Researcher: What is the target, and where does the binder sit?

Modeller: It is a protein containing a pyrroline-5-carboxylate reductase catalytic N-terminal domain. A nanobody sits against several of its helices and neighbouring loops. Every structure and outcome here is a computational estimate, not a measurement.

Researcher: The target sequence is MIKKLGFIGCGMLGGSIARLAVASGLDVVLSNSRGPGTLAGLVADLGDRARAATVAQAAQAADIVVLSTPMRAYSTLPATALAGKTVLDTTNYYPDLDGRIAELDNGLTTSGLVQQHLADSFVVKGCNNIVFHHLGALARPAGAADRSALPIAGDHPAAKAAVTDLLDLLGYDTVDIGTLADSWRSERDTPVYGTPYMPEIPTGLSDMETGEWIITSPAVPVPAQRVAALVRSAVRDDTNVYG

The starting nanobody is DVQLVESGGGLVQAGGSLRVSCAASGRTVWILDFGWFRQAPGKEREFVAAIELIGGSIYYADSVKGRFTISRDSAKNTVYLQMNSLKPEDTAVYYCAAGAAEDYDDVDDPEDYDYWGQGTQVTVSS

Co-folded model of the target and the binder:
């Protein structure tokens, strides 16, 4: 029975997951690369079920560890402290922000690389494909007619089952899309990434206007059948896999 | 690849005003926070102001509060720094910086910014 989530990284998405977890009765242990003192505001917002800790402490305390760090930081993740843990990988790779990661030039998926680094962990890709405030807005009780689904991928069936149970508790159905080798189907720029959970982005916006629109846009529920269809429709661009 | 190009620097008398601009381009501009930093000769680069994507939160160094205003013209992909009541100690090269909007970052830490412009010189004469 899941009782405690650890967070490595507490950006907007990690914070949104932590908020849903606390609202669902879970305890959360928050960490980032700058130290627990930097998280005082987030801890105060989340209340008595939240505490800040070091990265190693958050990893060790948790039933499931949520990664919400920049992909460029993957090699700094504490593999020893995460050994034996189910790890929910929410990361996305943006080469122009993360720098070029040479291992990804050879067809490895981003979560496949995370799994290679965390060799003794059970990595599950999930929650990477939804904007943080849509994640908060779309949570629904089990059985709700407008409950949304999120895709998950991983090489370990027991870990995927644990993440399925976690996401169900947080208010989401899941669609199992396969192994980490298949996880490119939910990465950035694929049909299931971001846009299904919001209205159509207006045409003619500048890049800055698009960002402002996205972070203020209403949420659109996406049922499991549609998630599955969007994932099946994904194609991998053989001219520039990661942009 | 994000590119930042500053403009609008120049020579101005103490008590005067000047506006510097930062034009941003690149595929990921839509998810960036922006900051202004400055560097006087022989000194470390210091924080001036920042504007975050989420919530539009704005931050200023204590030395410029009430005199400088950061703003964003999203239609033009441009961030501005309006500098009023300029003092000789404001003389510096002013740099636009940008970083991904993620984690609870220290907006005043230059290490949290991945992209930097070439800078524009602001000189305030007595």
């Amino acid at each position: 029975m899941i009782k405690k989530l650890g967070f490595i990284g507490c950006g907007m998405l990690g914070g949104s997951i932590a908020r849903l977890a606390v609202a669902s009765g879970l305890d959360v242990v928050l960490s980032n690369s700058r130290g627990p003192g930097t998280l005082a505001g987030l801890v105060a917002d989340l209340g008595d079920r939240a505490r800040a800790a070091t990265v190693a402490q958050a990893a060790q305390a948790a039933d499931i560890v949520v990664l919400s760090t920049p992909m460029r930081a993957y090699s700094t993740l504490p593999a020893t402290a995460l050994a034996g843990k189910t790890v929910l990988d929410t990361t996305n790779y943006y080469p122009d922000l993360d720098g070029r990661i040479a291992e990804l030039d050879n067809g490895l998926t981003t979560s496949g690389l995370v799994q290679q680094h965390l060799a003794d962990s059970f990595v599950v890709k999930g929650c990477n494909n939804i904007v943080f405030h849509h994640l908060g807005a779309l949570a629904r009780p089990a059985g709700a007619a407008d409950r949304s689904a999120l895709p998950i991928a991983g090489d370990h069936p027991a870990a995927k089952a644990a993440v399925t149970d976690l996401l169900d508790l947080l208010g989401y159905d899941t669609v199992d899309i396969g192994t980490l080798a298949d996880s490119w189907r939910s990465e950035r720029d694929t049909p299931v990434y971001g846009t299904p959970y919001m209205p159509e982005i207006p045409t003619g916006l500048s890049d800055m206007e698009t960002g402002e629109w996205i972070i203020t846009s209403p949420a659109v529920p996406v049922p499991a059948q549609r998630v599955a269809a969007l994932v099946r429709s994904a194609v991998r661009d053989d001219t520039n896999v990661y942009g | 690849d994000v590119q930042l190009v500053e403009s609008g620097g120049g020579l101005v008398q103490a008590g005067g005003s000047l506006r510097v601009s930062c034009a941003a381009s690149g595929r990921t501009v839509w998810i960036l926070d922006f900051g202004w930093f400055r560097q006087a000769p022989g000194k470390e680069r210091e924080f001036v102001a920042a504007i975050e994507l989420i919530g539009g939160s704005i931050y200023y160094a204590d030395s410029v509060k009430g005199r400088f205003t950061i703003s964003r013209d999203s239609a033009k992909n441009t961030v501005y720094l309006q500098m009023n009541s300029l003092k000789p100690e404001d003389t510096a090269v002013y740099y636009c910086a940008a970083g991904a909007a993620e984690d609870y970052d220290d907006v005043d830490d230059p290490e949290d910014y991945d992209y930097w412009g070439q800078g524009t010189q602001v000189t305030v004469s007595s």

Numbering is sequential along each chain, with no antibody scheme. Mutations are always in the binder. In F34M/Y104W, F34 originally rests on target M208 and Y104 on target L42. Is this variant predicted to strengthen or weaken binding?

Modeller: To weaken it greatly, so the start remains the working design. The binder shifts, M34 hardly reaches target M208, and W104 lies against target S33 and P70. Losing the ring at 34 may unsettle the fit, though either mutation could be responsible.

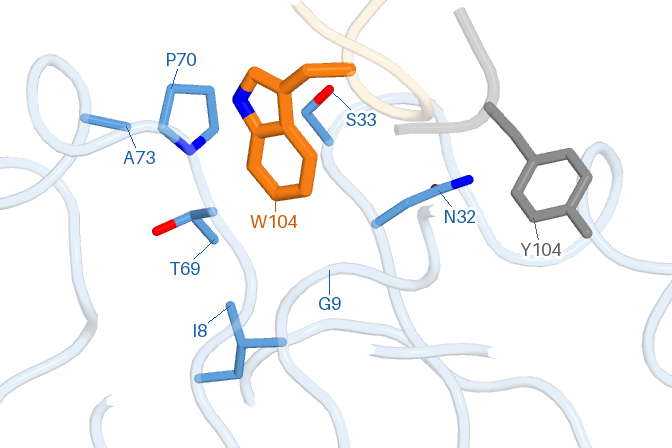
Y104W near target S33 and P70, with the old binder overlaid on the new pose, the old side chain gray, the new orange and target residues blue. Each close-up shows one of several predicted models, with close polar atoms joined by dashes; the description keeps to bonds found in a majority of the models.

Researcher: Would T28Y/D106N strengthen the grip? T28 hydrogen-bonds to target D96 and contacts D96 and L97; D106 forms a salt bridge with target R34.

Modeller: No, predicted binding stays roughly where it was. Y28 lies against target Y94 and L97 and hydrogen-bonds to R188, while uncharged N106 only grazes R34. Gains may offset losses.

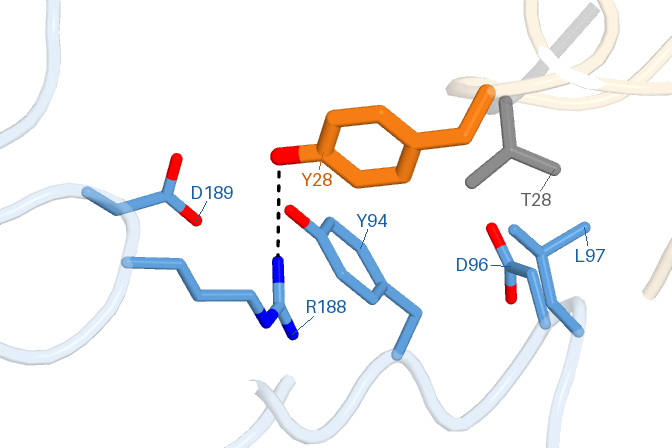
T28Y with target Y94, D96, L97 and R188.

Researcher: L32 grazes target L97, while Y115 rests on it and hydrogen-bonds to the D96 and L97 backbone. Say whether L32D/Y115H raises binding.

Modeller: It doesn't; predicted binding falls. D32 makes no stable contact, and H115 still meets target L97 but loses the hydrogen bonds, probably lacking tyrosine's reach. Binder T28 also lets go of D96 and L97.

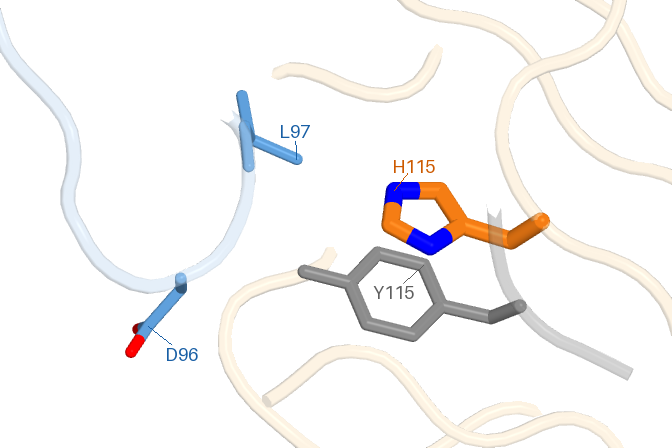
Y115H with target D96 and L97.

Researcher: T28I/I54M replaces the threonine at target D96 and L97, and an isoleucine nestled against target M12, F132 and I215. Is binding predicted to strengthen or weaken?

Modeller: Neither; it stays about the same. I28, lacking a hydroxyl, moves to target D207, and M54 keeps F132 and I215. Binder R27 swaps its salt bridge from target D189 to D96, suggesting an adaptable loop.

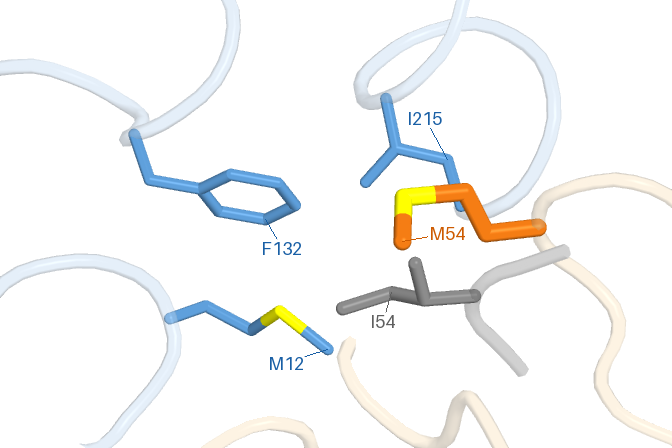
I54M with target M12, F132 and I215.

Researcher: Would L32M/D112E tighten the hold? L32 just brushes target L97, and D112 target R34.

Modeller: No, the prediction is essentially unchanged. Both keep their chemical character and faint contacts. Binder R27 loses target D189 and T28 loses D96, so those links appear dispensable here.

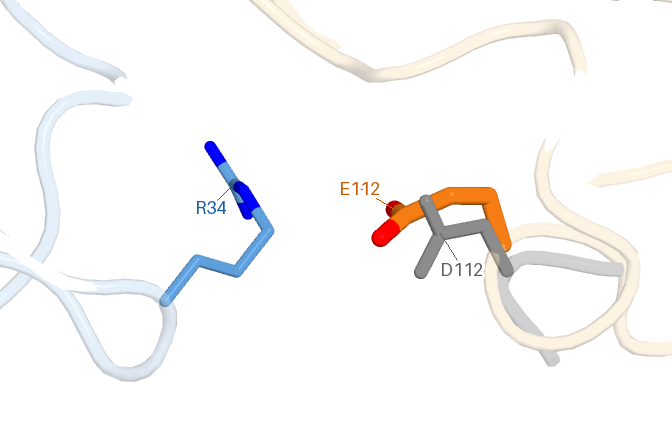
D112E with target R34.

Researcher: V29 lies against target D207 and M208, and L53 against I215. Say whether V29E/L53S raises binding.

Modeller: It doesn't; it is predicted to lower it. E29 puts negative charge beside target D207, and little S53 scarcely reaches I215. Repulsion and lost hydrophobic contact are both plausible causes.

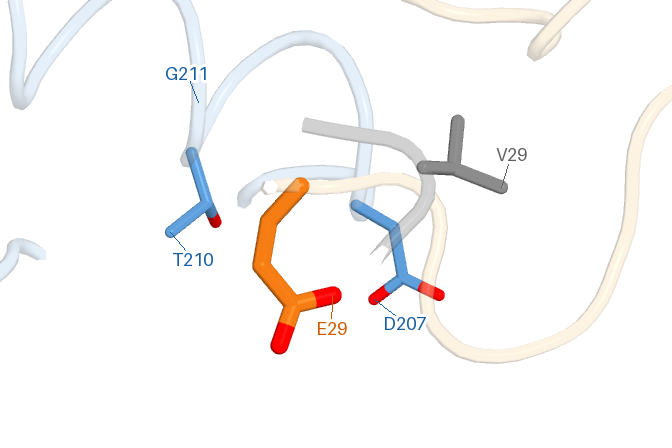
V29E near target D207, T210 and G211, with the old binder overlaid on the new pose.

Researcher: L32K/D106N alters the leucine skimming target L97 and the aspartate paired with target R34. Is the predicted binding stronger or weaker?

Modeller: Weaker. K32 finds no lasting partner, and N106 merely brushes target T38. D106N was tolerated alongside T28Y, so suspicion falls on the lysine.

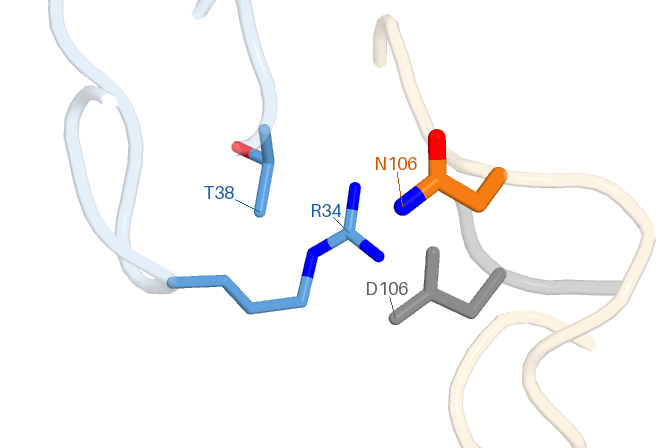
D106N with target R34 and T38.

Researcher: Would G26R/I54V improve the grip? G26 grazes target D207, and I54 contacts M12, F132 and I215.

Modeller: No, modelled binding holds level. R26 has no stable contact, while V54 keeps all three partners, so a smaller hydrophobic residue seems adequate. Binder D103 gains a salt bridge with target R19, but R27 loses its bridge to D189.

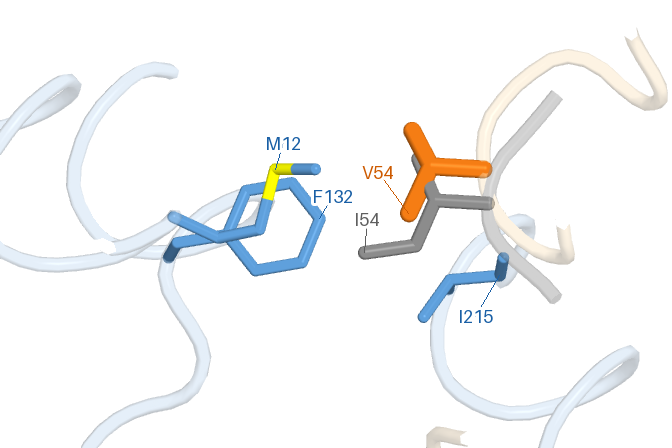
I54V with target M12, F132 and I215.

Researcher: Say whether G26R/L32A raises binding. The original residues lightly touch target D207 and L97, respectively.

Modeller: It doesn't; predicted binding drops, and the start is still the working design. Neither new residue holds a target contact. G26R was tolerated before, which points toward L32A. Since only methionine has substituted at 32 without a decline, hydrophobic bulk there may support the loop's shape.

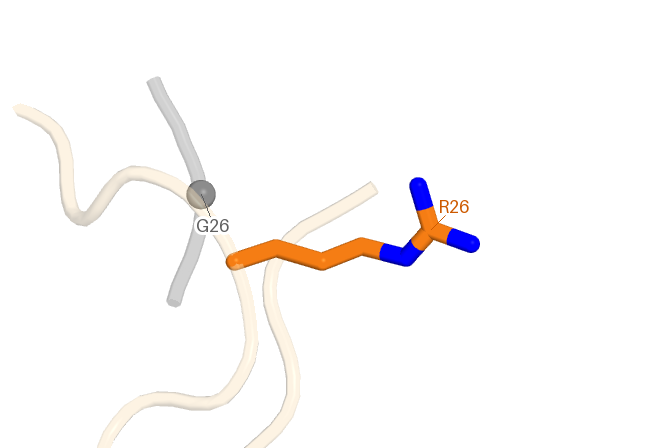
G26R, with no target residue near enough to draw.

Researcher: In T28S/D105E, T28 is the residue hydrogen-bonded to target D96 beside L97, and D105 has no stable contact. Is this predicted to strengthen or weaken binding?

Modeller: To strengthen it, and this becomes the working design. S28 keeps target L97 and hydrogen-bonds to D96 through both side chain and backbone. Dropping the methyl may let the loop settle better. E105 has no regular partner, but its contribution cannot be excluded.

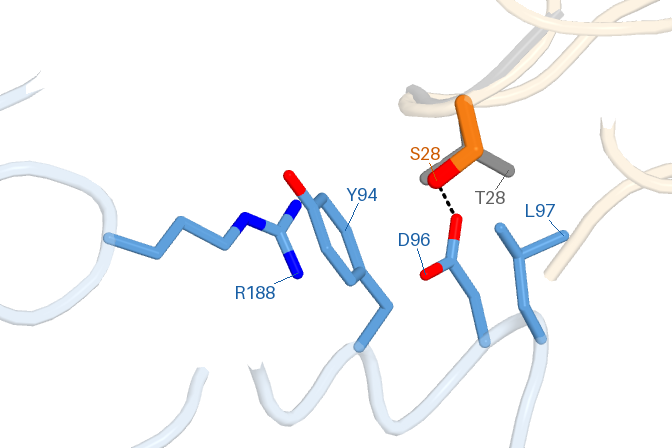
T28S with target Y94, D96, L97 and R188.

Researcher: Would R27W/E102L strengthen the grip? R27 pairs with target D189, near the like-charged R188; E102 skims target G11, M12 and P70.

Modeller: No, it is predicted to weaken it. W27 moves onto target D207 and M208, and L102 meets P70, but binder S28 loses D96 and L97. The new packing may come at the cost of the loop's placement.

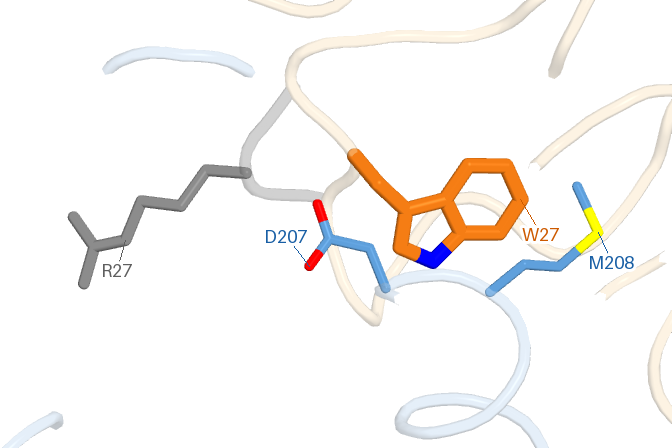
R27W near target D207 and M208, with the old binder overlaid on the new pose.

Researcher: W30 rests on target D207, G211 and I214, while E52 has no consistent contact. Say whether W30R/E52L raises binding.

Modeller: It does in the prediction, and both mutations join the working design. R30 lies against target D207 and T210 and forms a salt bridge with D207. Complementing that acid is a likely benefit, although L52, still without a stable contact, could help indirectly.

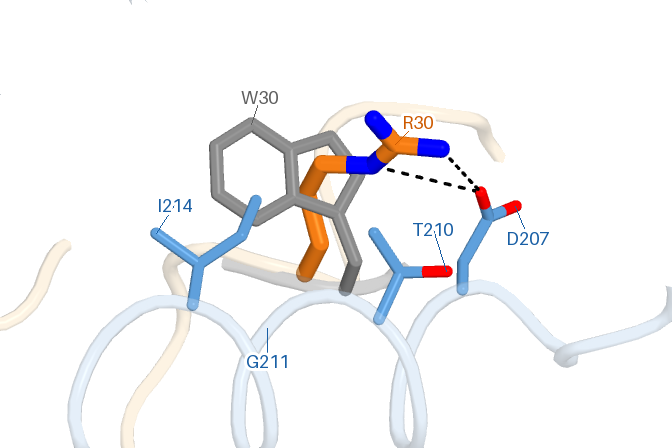
W30R with target D207, T210, G211 and I214.

Researcher: In the working design, D103 grazes target G11, and Y104 now has no lasting contact. Is D103E/Y104F predicted to strengthen or weaken binding?

Modeller: Neither; it is about level. The longer E103 reaches target P70 and forms a salt bridge with target R72, while F104 remains unengaged. The contacts don't explain why this brings no gain.

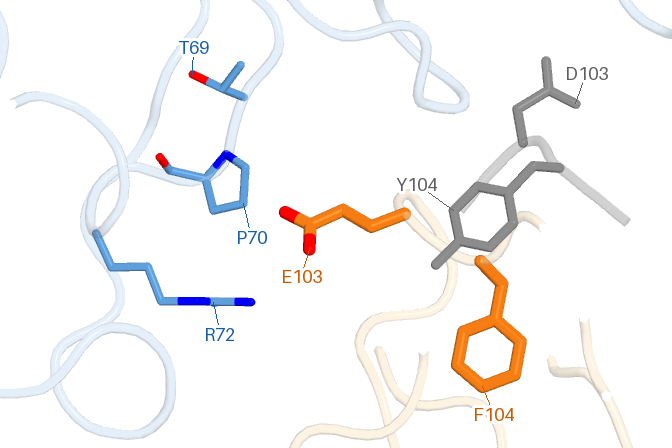
D103E/Y104F near target T69, P70 and R72, with the old binder overlaid on the new pose.

Researcher: Would R27H/F34W strengthen the hold? R27 pairs with target D189, and F34 rests on target M208.

Modeller: No, the expected grip weakens. H27 only brushes target D207. W34 keeps M208, but the binder shifts, and its S28 loses L97 and a hydrogen bond to D96. Both replacements of F34 accompany a shift, hinting that its size matters, though neither comes alone.

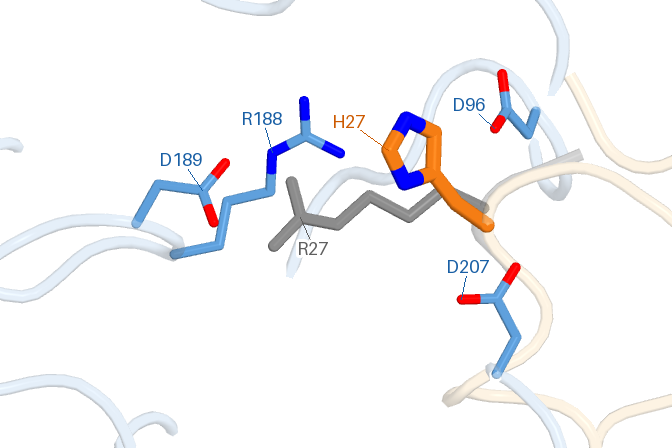
R27H with target D96, R188, D189 and D207.

Researcher: G26 skims target D207, and D112 now forms a salt bridge with target R34. Say whether G26I/D112G raises binding.

Modeller: It doesn't; predicted binding falls sharply. I26 gains packing and a backbone hydrogen bond with target D207, but G112 loses R34. Binder R27 also loses D189, and S28 a hydrogen bond to D96. The branched isoleucine may displace CDR1, compounding the lost charge pair.

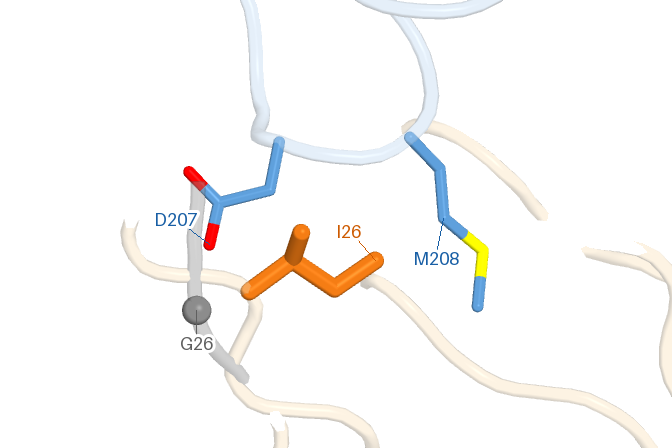
G26I near target D207 and M208, with the old binder overlaid on the new pose.

Researcher: Which design is best overall?

Modeller: T28S/W30R/E52L/D105E, which has a confidently modelled interface and stronger predicted binding than the start. Its sequence is DVQLVESGGGLVQAGGSLRVSCAASGRSVRILDFGWFRQAPGKEREFVAAILLIGGSIYYADSVKGRFTISRDSAKNTVYLQMNSLKPEDTAVYYCAAGAAEDYEDVDDPEDYDYWGQGTQVTVSS

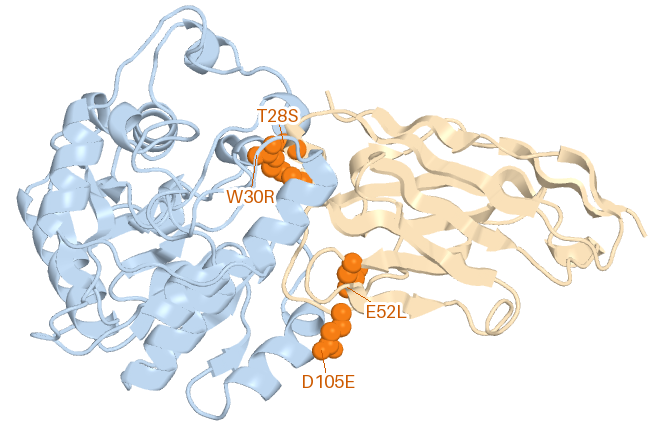
The final complex, target pale blue and binder pale orange, with side chains that differ from the start as orange spheres.

Researcher: What does this target want from a binder?

Modeller: The predictions favor a CDR1 spanning two patches. At target D96 and L97, they favor a small hydrogen-bonding serine at binder 28, supported by I31, L32 and Y115. At target D207 and M208, they favor arginine at 30, with hydrophobic V29 and F34.

Binder L53 and a hydrophobic residue at 54 cover target I215, with 54 also reaching F132. Framework R72 and S74 engage target E212, and N77 holds M208. Binder R27 pairs with target D189, while D112 and D114 pair with target R34 and R72.

The predictions argue against an acid at 29, charge or a tiny side chain at 32, replacing R27, F34 or Y115, shrinking L53, and combining isoleucine at 26 with glycine at 112. Because mutations come in pairs, each single-position preference remains an inference.